The surface this binder covers on Ribonuclease VapC from Cellulomonas is made of helices rich in nonpolar side chains, bordered by histidines and loops. The binder, a 64-residue miniprotein, lays its first helix along this surface and touches the edge with its second.

Target sequence: MTTTDPLWLLDVNVLMALAHPSHVHHGAAHAWFATVTAFATTALTETGLLRLSMNPAVTGQQISPSAALGLLSAIRALPAHRSVSDGASLAAPAIISTPAGYKQVTDLHLVNLAATSDAVLVTFDSRLANALHPDDRRHVHVLSPVAP

Starting binder: SRIELRLEYLAVEYNLVQVMLDDLEGRLAAGEERERGAIEAQIAFLRRHRETIRRAYEATARLQ

Predicted structure:
């Protein structure tokens, strides 16, 4: 076993930052990504990338469905990419944290999936990490929003 | 190797920019008038960013 880096499960906001050069966190995402030896996506985060990339209210300009699929395909083509099957359930969780309301359910699902997949969820959203039970925070890595 | 991995990441970033450029350039060719100025500005930005990536790739490749 030569790897000391975890498997990084990328939250949708990280995927968006990597894929879109005009994203406010683009530089920070790529600076961090250059150090990564293994990362993962799952159906939920891939679907999020597609939906948000086609939404001009999010991206500032609309791109076609084929361009959005091209972005996803390019990310999946990296040798460091792994697919994580979404077999986790909050009905039988590996994490202690529970959702405070409907707005946290997707975030907690991804934390739980990371915990059950020997991965760490990577996000720009510090509020996600701050809302977790302290013992669950090891399953999340919050990226700095400022690139050097 | 680590240098090879960085070259692959730079190549992916280049390809992501190219996918977006192809899409935007296609919209101009199809005659999209309402957003033409904004699309042209974004194309110019993306072309400058692509050049930055190309230069980083060449610099990284010299380290092998």
């Amino acid at each position: 076993m030569t790897t000391t880096d975890p498997l990084w499960l990328l939250d949708v906001n990280v995927l968006m930052a990597l894929a879109h050069p005009s994203h406010v966190h683009h530089g920070a995402a790529h600076a961090w990504f250059a150090t990564v030896t293994a990362f993962a996506t799952t159906a939920l985060t891939e679907t999020g990338l597609l939906r948000l990339s086609m939404n001009p209210a999010v991206t500032g300009q609309q791109i076609s469905p084929s361009a959005a699929l091209g972005l996803l395909s390019a990310i999946r083509a990296l040798p460091a990419h792994r697919s994580v099957s979404d077999g986790a359930s909050l009905a039988a969780p590996a994490i202690i944290s529970t959702p405070a309301g409907y707005k946290q359910v997707t975030d907690l699902h991804l934390v739980n999936l990371a915990a059950t997949s020997d991965a760490v969820l990577v996000t720009f959203d510090s509020r996600l990490a701050n809302a977790l039970h302290p013992d669950d925070r090891r399953h999340v890595h919050v990226l700095s929003p400022v690139a050097p | 190797s680590r240098i090879e991995l960085r070259l692959e990441y730079l190549a992916v970033e280049y390809n992501l920019v190219q996918v977006m450029l192809d899409d935007l350039e296609g919209r101009l060719a199809a005659g999209e008038e309402r957003e033409r100025g904004a699309i042209e500005a974004q194309i110019a930005f993306l072309r400058r960013h692509r050049e930055t990536i190309r230069r980083a790739y060449e610099a990284t490749a010299r380290l092998q």

All structures and effects here are a model's predictions, plausible but untested by experiment. Each candidate is compared with the template, the best design so far, and substitutions are always in the binder.

Problem: Glu13, on the binder's first helix, hydrogen-bonds to target His26 and rests against His30. Is the E13L candidate predicted to bind less well than the template?

Solution: Yes, binding is predicted to weaken. No reliable pose emerges. Leucine cannot form the hydrogen bond, which may matter in this template.

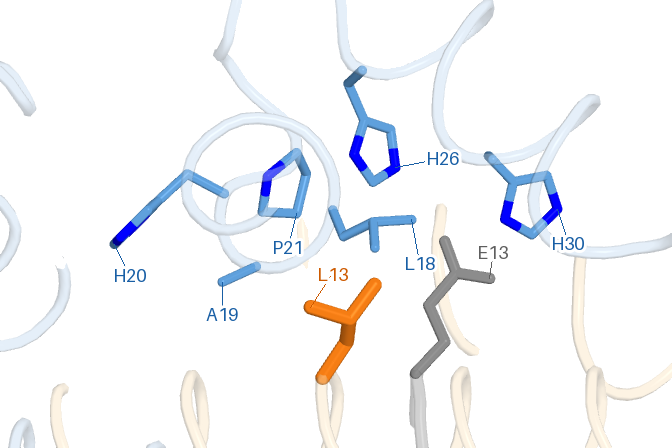
E13L near target His26 and His30, with the old side chain gray, the new one orange and target residues blue. These views use one predicted model apiece and draw its polar contacts as dashes; a bond that most other predictions lack is treated as absent in the text.

Problem: Binder Tyr9, also on the first helix, packs against target Phe33, Ala34, Val36, Leu78 and Ala80 and hydrogen-bonds to the Val36 backbone. Is Y9W a predicted gain-of-affinity substitution?

Solution: No, it reduces predicted affinity. The pose becomes uncertain; perhaps the bulkier ring cannot place its hydrogen-bond donor where the tyrosine hydroxyl sat.

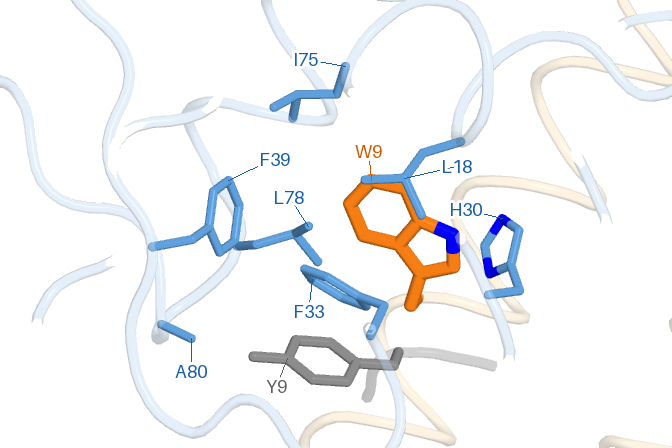
Y9W among target Phe33, Ile75, Leu78 and Ala80.

Problem: E13K reverses the binder's charge beside target His26 and His30. How does it change predicted affinity?

Solution: It probably lowers it. The model finds no dependable pose, and a positive side chain may suit these histidines less well than a carboxylate does.

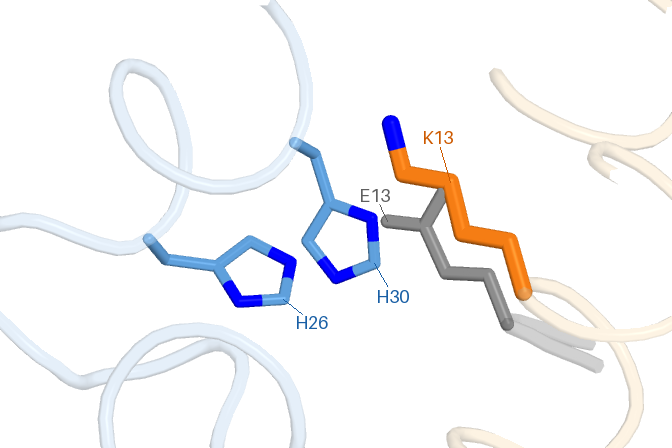
E13K beside target His26 and His30.

Problem: Y9I removes the binder ring and hydroxyl that meet target Phe33 and Val36. Is weaker binding expected?

Solution: Yes, weaker binding is predicted. The candidate cannot be placed with confidence. Isoleucine is shorter and has no polar tip to offer the target backbone.

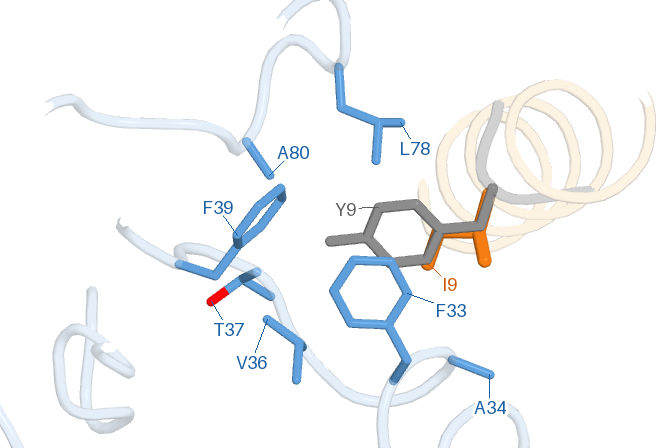
Y9I, laid onto the earlier design's pose, near target Phe33, Ala34 and Val36.

Problem: Binder Leu16, midway along the first helix, packs against target Leu71 and Ala74. Would the L16M candidate be expected to bind less well?

Solution: No, it is predicted to bind far better. Methionine keeps those contacts and adds target Ala19 and Ile75. Its longer, flexible chain probably fills the nonpolar space between the helices more completely. This candidate becomes the template.

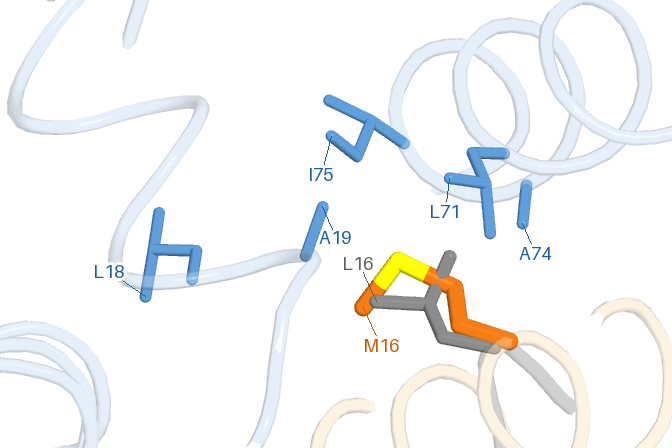
L16M among target Ala19, Leu71, Ala74 and Ile75.

Problem: Binder Asp23, late in the first helix, hydrogen-bonds to the backbone and side chain of target Ser64 and touches Ile63 and Ala67. Is D23H a predicted gain-of-affinity substitution?

Solution: No, predicted affinity falls sharply. No trustworthy pose remains. A histidine ring probably cannot reproduce the compact carboxylate's grip on the serine.

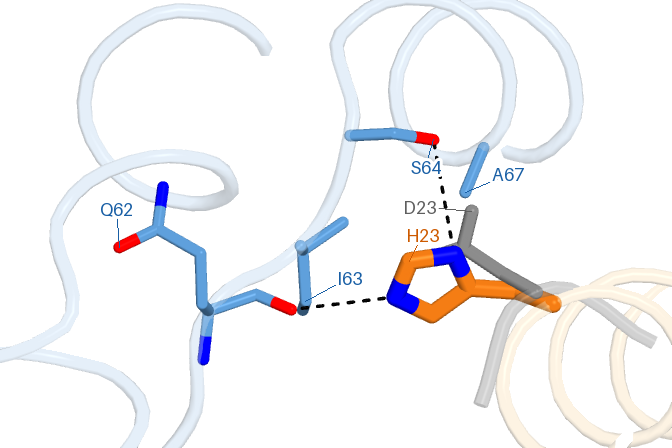
D23H near target Ile63, Ser64 and Ala67.

Problem: On the binder's first helix, Glu8 touches target Pro79, while Val12 touches Ala74 and Leu78. How do E8L and V12Y together change modelled affinity?

Solution: They probably lower it. Binder Leu8 touches target Leu78 and Pro79, and Tyr12 adds His30, Phe33 and Ile75. However, binder Tyr9 stops packing on target Val36, and Met16 loses Ile75. The new ring may crowd its neighbours, though neither substitution is tested alone.

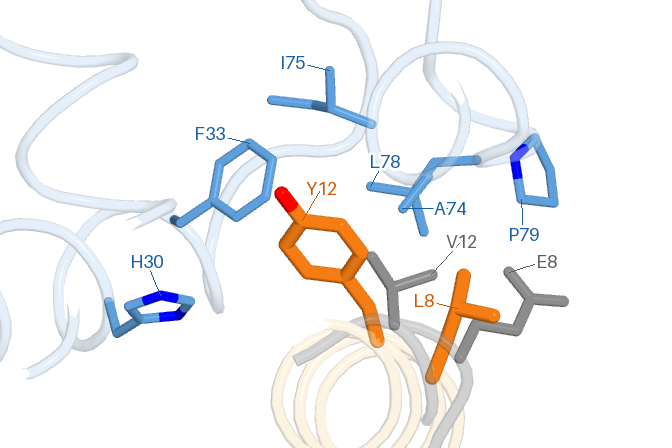
E8L and V12Y near target His30, Phe33, Ile75, Leu78 and Pro79.

Problem: E13A trims away the binder carboxylate that bonds to target His26. Is weaker binding predicted?

Solution: Yes, much weaker binding is expected. Alanine only grazes target His30. Binder Val19 also loses target Leu71, while binder Gln42 gains Gln61. The missing hydrogen bond may help seat this particular template.

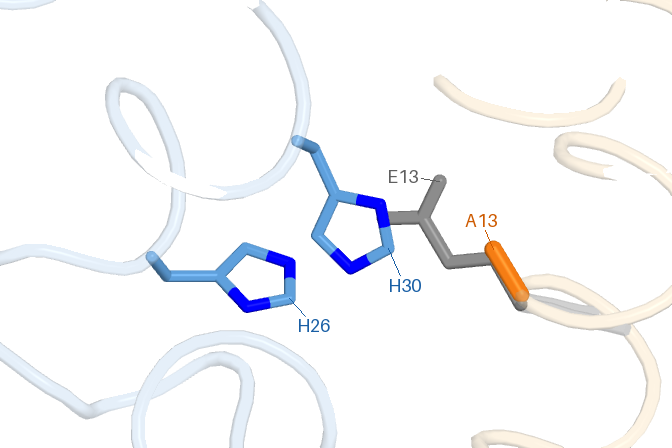
E13A beside target His26 and His30.

Problem: Phe45, on the binder's second helix, covers target loop residues Pro21 and Ser22. Is the F45V candidate predicted to bind less well?

Solution: Yes, far less well in the model. Valine makes no lasting target contact, although binder Gln42 picks up target Gln61. Aromatic rings pack well against proline, and valine is probably too short to substitute.

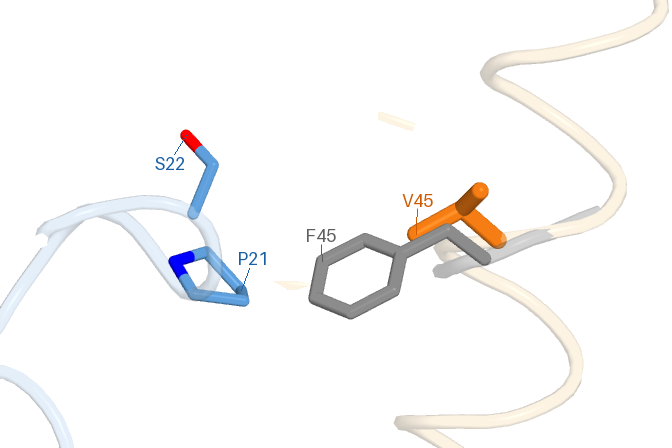
F45V near target Pro21 and Ser22.

Problem: Binder Met16 sits among target Ala19, Leu71, Ala74 and Ile75. Is M16Q a predicted gain-of-affinity substitution?

Solution: No, it greatly reduces predicted affinity. Glutamine ends up at target Pro79, while binder Glu8 loses that proline and Tyr9 loses its packing on target Val36. The binder appears to shift, plausibly because a polar amide is costly to bury in a nonpolar site.

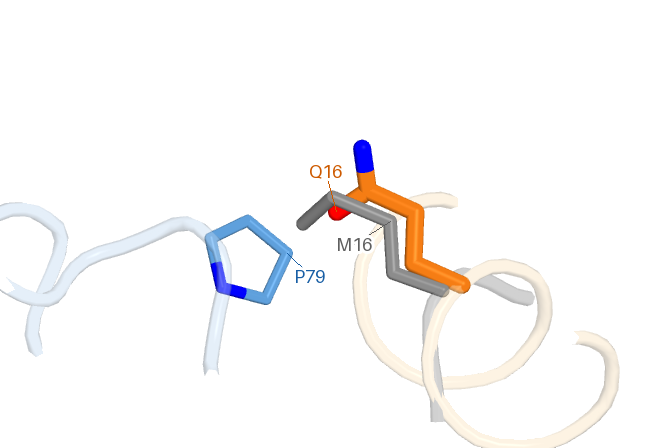
M16Q near target Pro79, with the old binder laid onto the new pose.

Problem: Y9T and E13S shorten the binder side chains that hydrogen-bond to target Val36 and His26. How does the pair change computed affinity?

Solution: It probably lowers it a great deal. The model cannot settle on a pose. Both new hydroxyls may fall short of the old partners, but their separate effects are unknown.

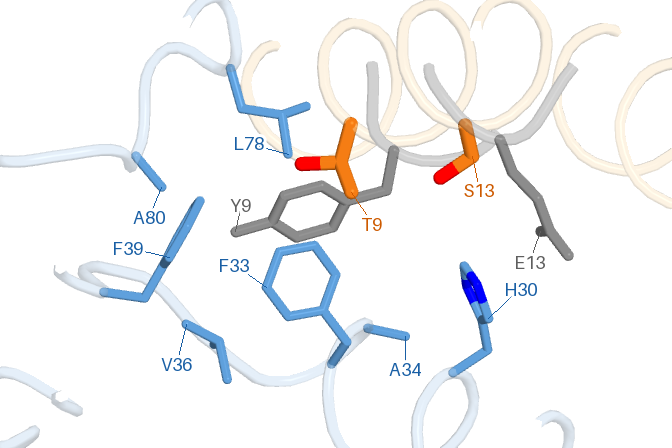
Y9T and E13S near target His30, Phe33, Ala34 and Val36.

Problem: Y9V replaces the binder tyrosine that touches target Phe33, Ala34, Val36 and Leu78. Is weaker binding expected?

Solution: Yes, a large loss is predicted. Valine keeps only target Phe33 and has no bond to the backbone, suggesting that this position needs reach and a polar tip.

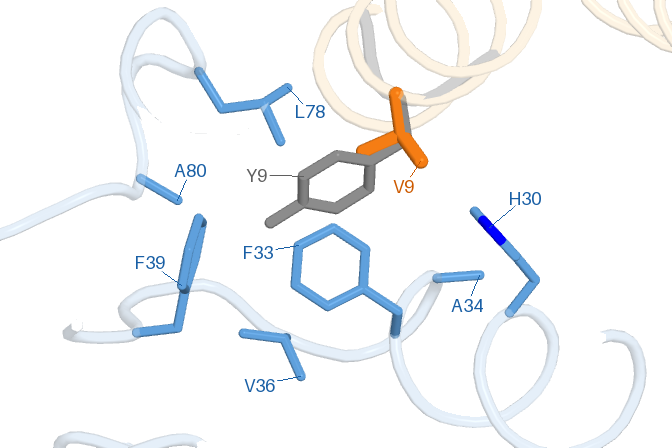
Y9V near target Phe33, Ala34, Val36 and Leu78.

Problem: Leu46, on the binder's second helix, rests on target Pro21. Would the L46F candidate be expected to bind less well?

Solution: Yes, binding is predicted to be far weaker. With no convincing pose the cause is unclear, though a second ring next to binder Phe45 may not fit.

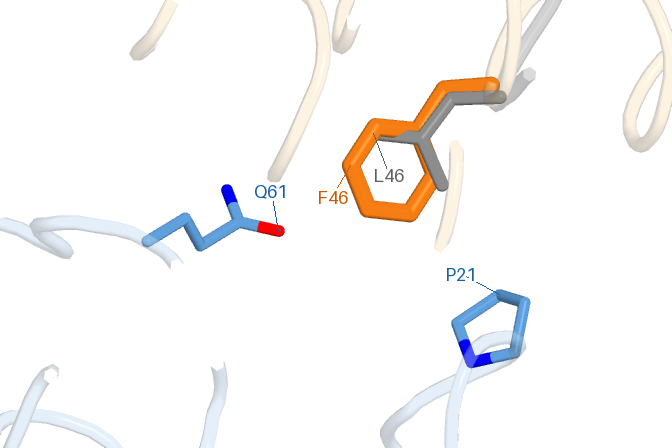
L46F near target Pro21 and Gln61.

Problem: Binder Tyr9 bonds to the target's Val36 backbone amid nonpolar contacts from Phe33 to Leu78. Is Y9K a predicted gain-of-affinity substitution?

Solution: Yes, predicted affinity improves. Lysine packs only on target Phe33 but hydrogen-bonds to the backbone of Phe33, Ala34 and Val36. Carbonyls at a helix's end often lack partners, and a long, flexible chain with a positive tip probably serves them better than the other residues tried. The template now carries Y9K and L16M.

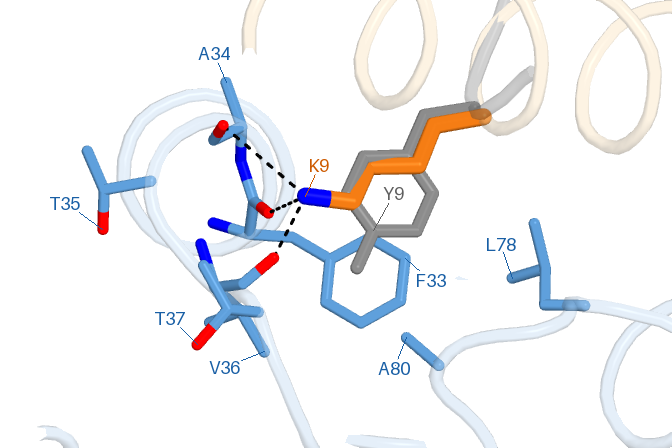
Y9K near target Phe33, Ala34, Thr35 and Val36.

Problem: On the binder's first helix, Val19 touches target Ala67, Gly70 and Leu71, while Met20 touches Pro21 and Leu71. How do V19I and M20L together change predicted affinity?

Solution: They probably raise it. Isoleucine keeps valine's partners, and leucine trades target Pro21 for Ile63, which binder Asp23 stops touching. Nonpolar packing may be snugger, although neither substitution can be credited alone. Both join the template.

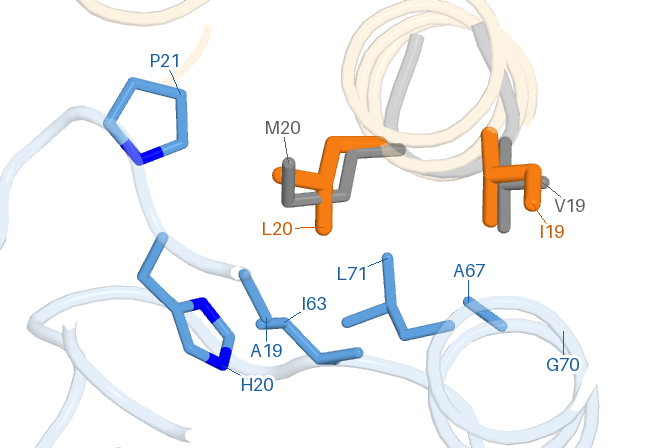
V19I and M20L among target Pro21, Ile63, Ala67, Gly70 and Leu71.

Problem: In the updated template, binder Glu13 still bonds to target His26 and touches His30. Is weaker binding expected from E13A here?

Solution: No, comparable binding is predicted, and the template stays. Alanine again just brushes target His30, so the local contacts do not explain the contrast with the earlier result. The intervening substitutions may make the binder less reliant on this hydrogen bond.

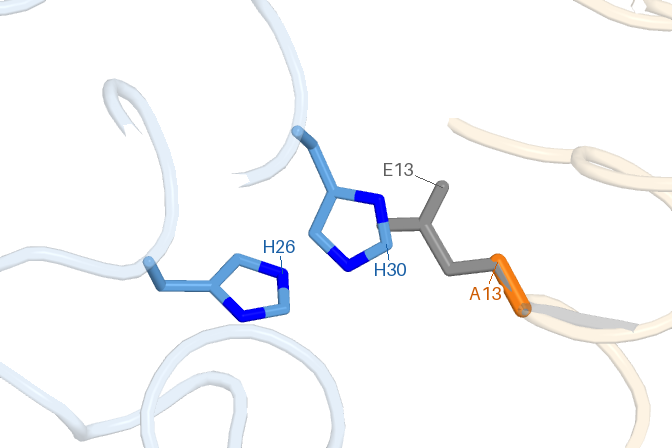
E13A in the updated template, beside target His26 and His30.

Problem: Binder Leu20 touches target Ile63 and Leu71, and binder Phe45 covers target Pro21 and Ser22. Is a candidate with L20Q and F45L predicted to bind less well?

Solution: Yes, less well according to the model. Glutamine keeps target Leu71 and bonds to the Ala19 backbone, while binder Asp23 takes over target Ile63. Binder Leu45 hardly reaches target Pro21, and binder Gln42 loses its hydrogen bond to target Ser22. Reduced nonpolar packing at either position could be responsible.

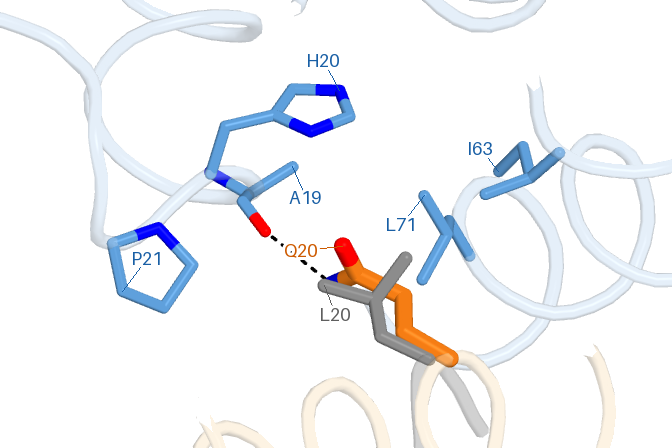
L20Q near target Ala19, Ile63 and Leu71.

Problem: Ala38, on the binder's second helix, makes only glancing contact with target Gln61. Is A38D a predicted gain-of-affinity substitution?

Solution: No, predicted affinity is essentially unchanged, so the template stays. Aspartate is just as peripheral, which probably explains the tolerance. Binder Arg27 gains a hydrogen bond to target Gln61 without evident benefit.

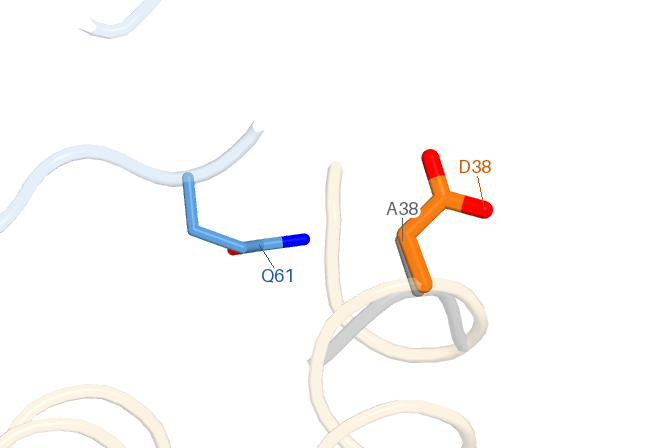
A38D near target Gln61.

Problem: Binder Asp23 bonds to target Ser64 and touches Ala67, while binder Phe45 lies on target Pro21 and Ser22. How do D23N and F45L together change modelled affinity?

Solution: They probably lower it. Asparagine keeps the bonds to target Ser64, adds one to the Gln62 backbone and touches Ile63, but binder Leu45 has no stable contact. Binder Arg27 and Gln42 lose their bonds to target Gln62 and Ser22, respectively. Losing the ring is a plausible cause, given F45V, though losing the charge may also count.

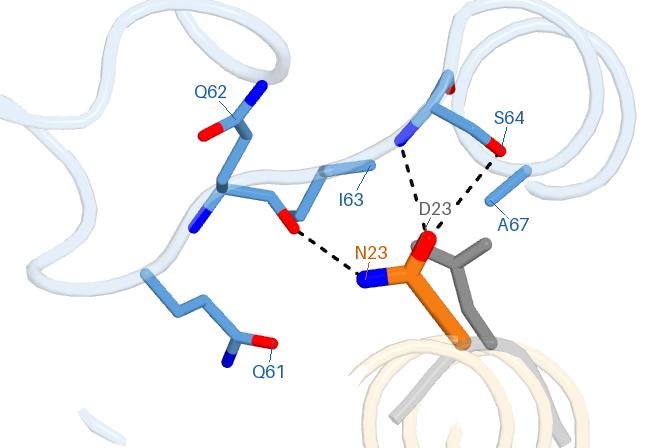
D23N near target Gln62, Ile63, Ser64 and Ala67.

The best design carries Y9K, L16M, V19I and M20L. It has a confidently modelled interface and is predicted to bind far better than the starting design.

Final binder: SRIELRLEKLAVEYNMVQILLDDLEGRLAAGEERERGAIEAQIAFLRRHRETIRRAYEATARLQ

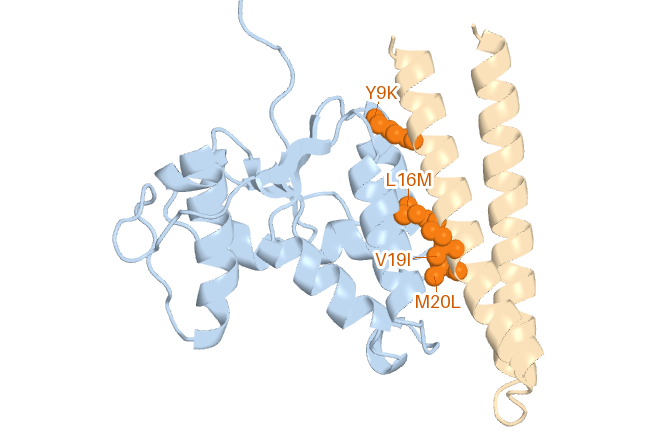
The final complex, with the target pale blue, the binder pale orange and side chains that differ from the start as orange spheres.

The predictions favor a nonpolar middle on the binder's first helix. Methionine at binder position 16 reaches target Ala19, Leu71, Ala74 and Ile75, and the Ile19 and Leu20 pair extends the packing toward target Ala67 and Ile63. Glutamine at position 16 is best avoided, as is the combination of Leu8 and Tyr12.

On either side, the model favors well-placed polar groups. Binder position 9 does best with lysine reaching the target backbone around Phe33 to Val36, and poorly with tryptophan or short, branched residues. Binder Asp23 suits target Ser64, where histidine does not. Glutamate is the safest choice at binder position 13, facing target His26, although the improved design tolerates alanine.

On the binder's second helix, the predictions favor Phe45 and Leu46 over target Pro21, with neither a smaller residue at 45 nor a ring at 46. Binder position 38, at the rim, accepts either alanine or aspartate.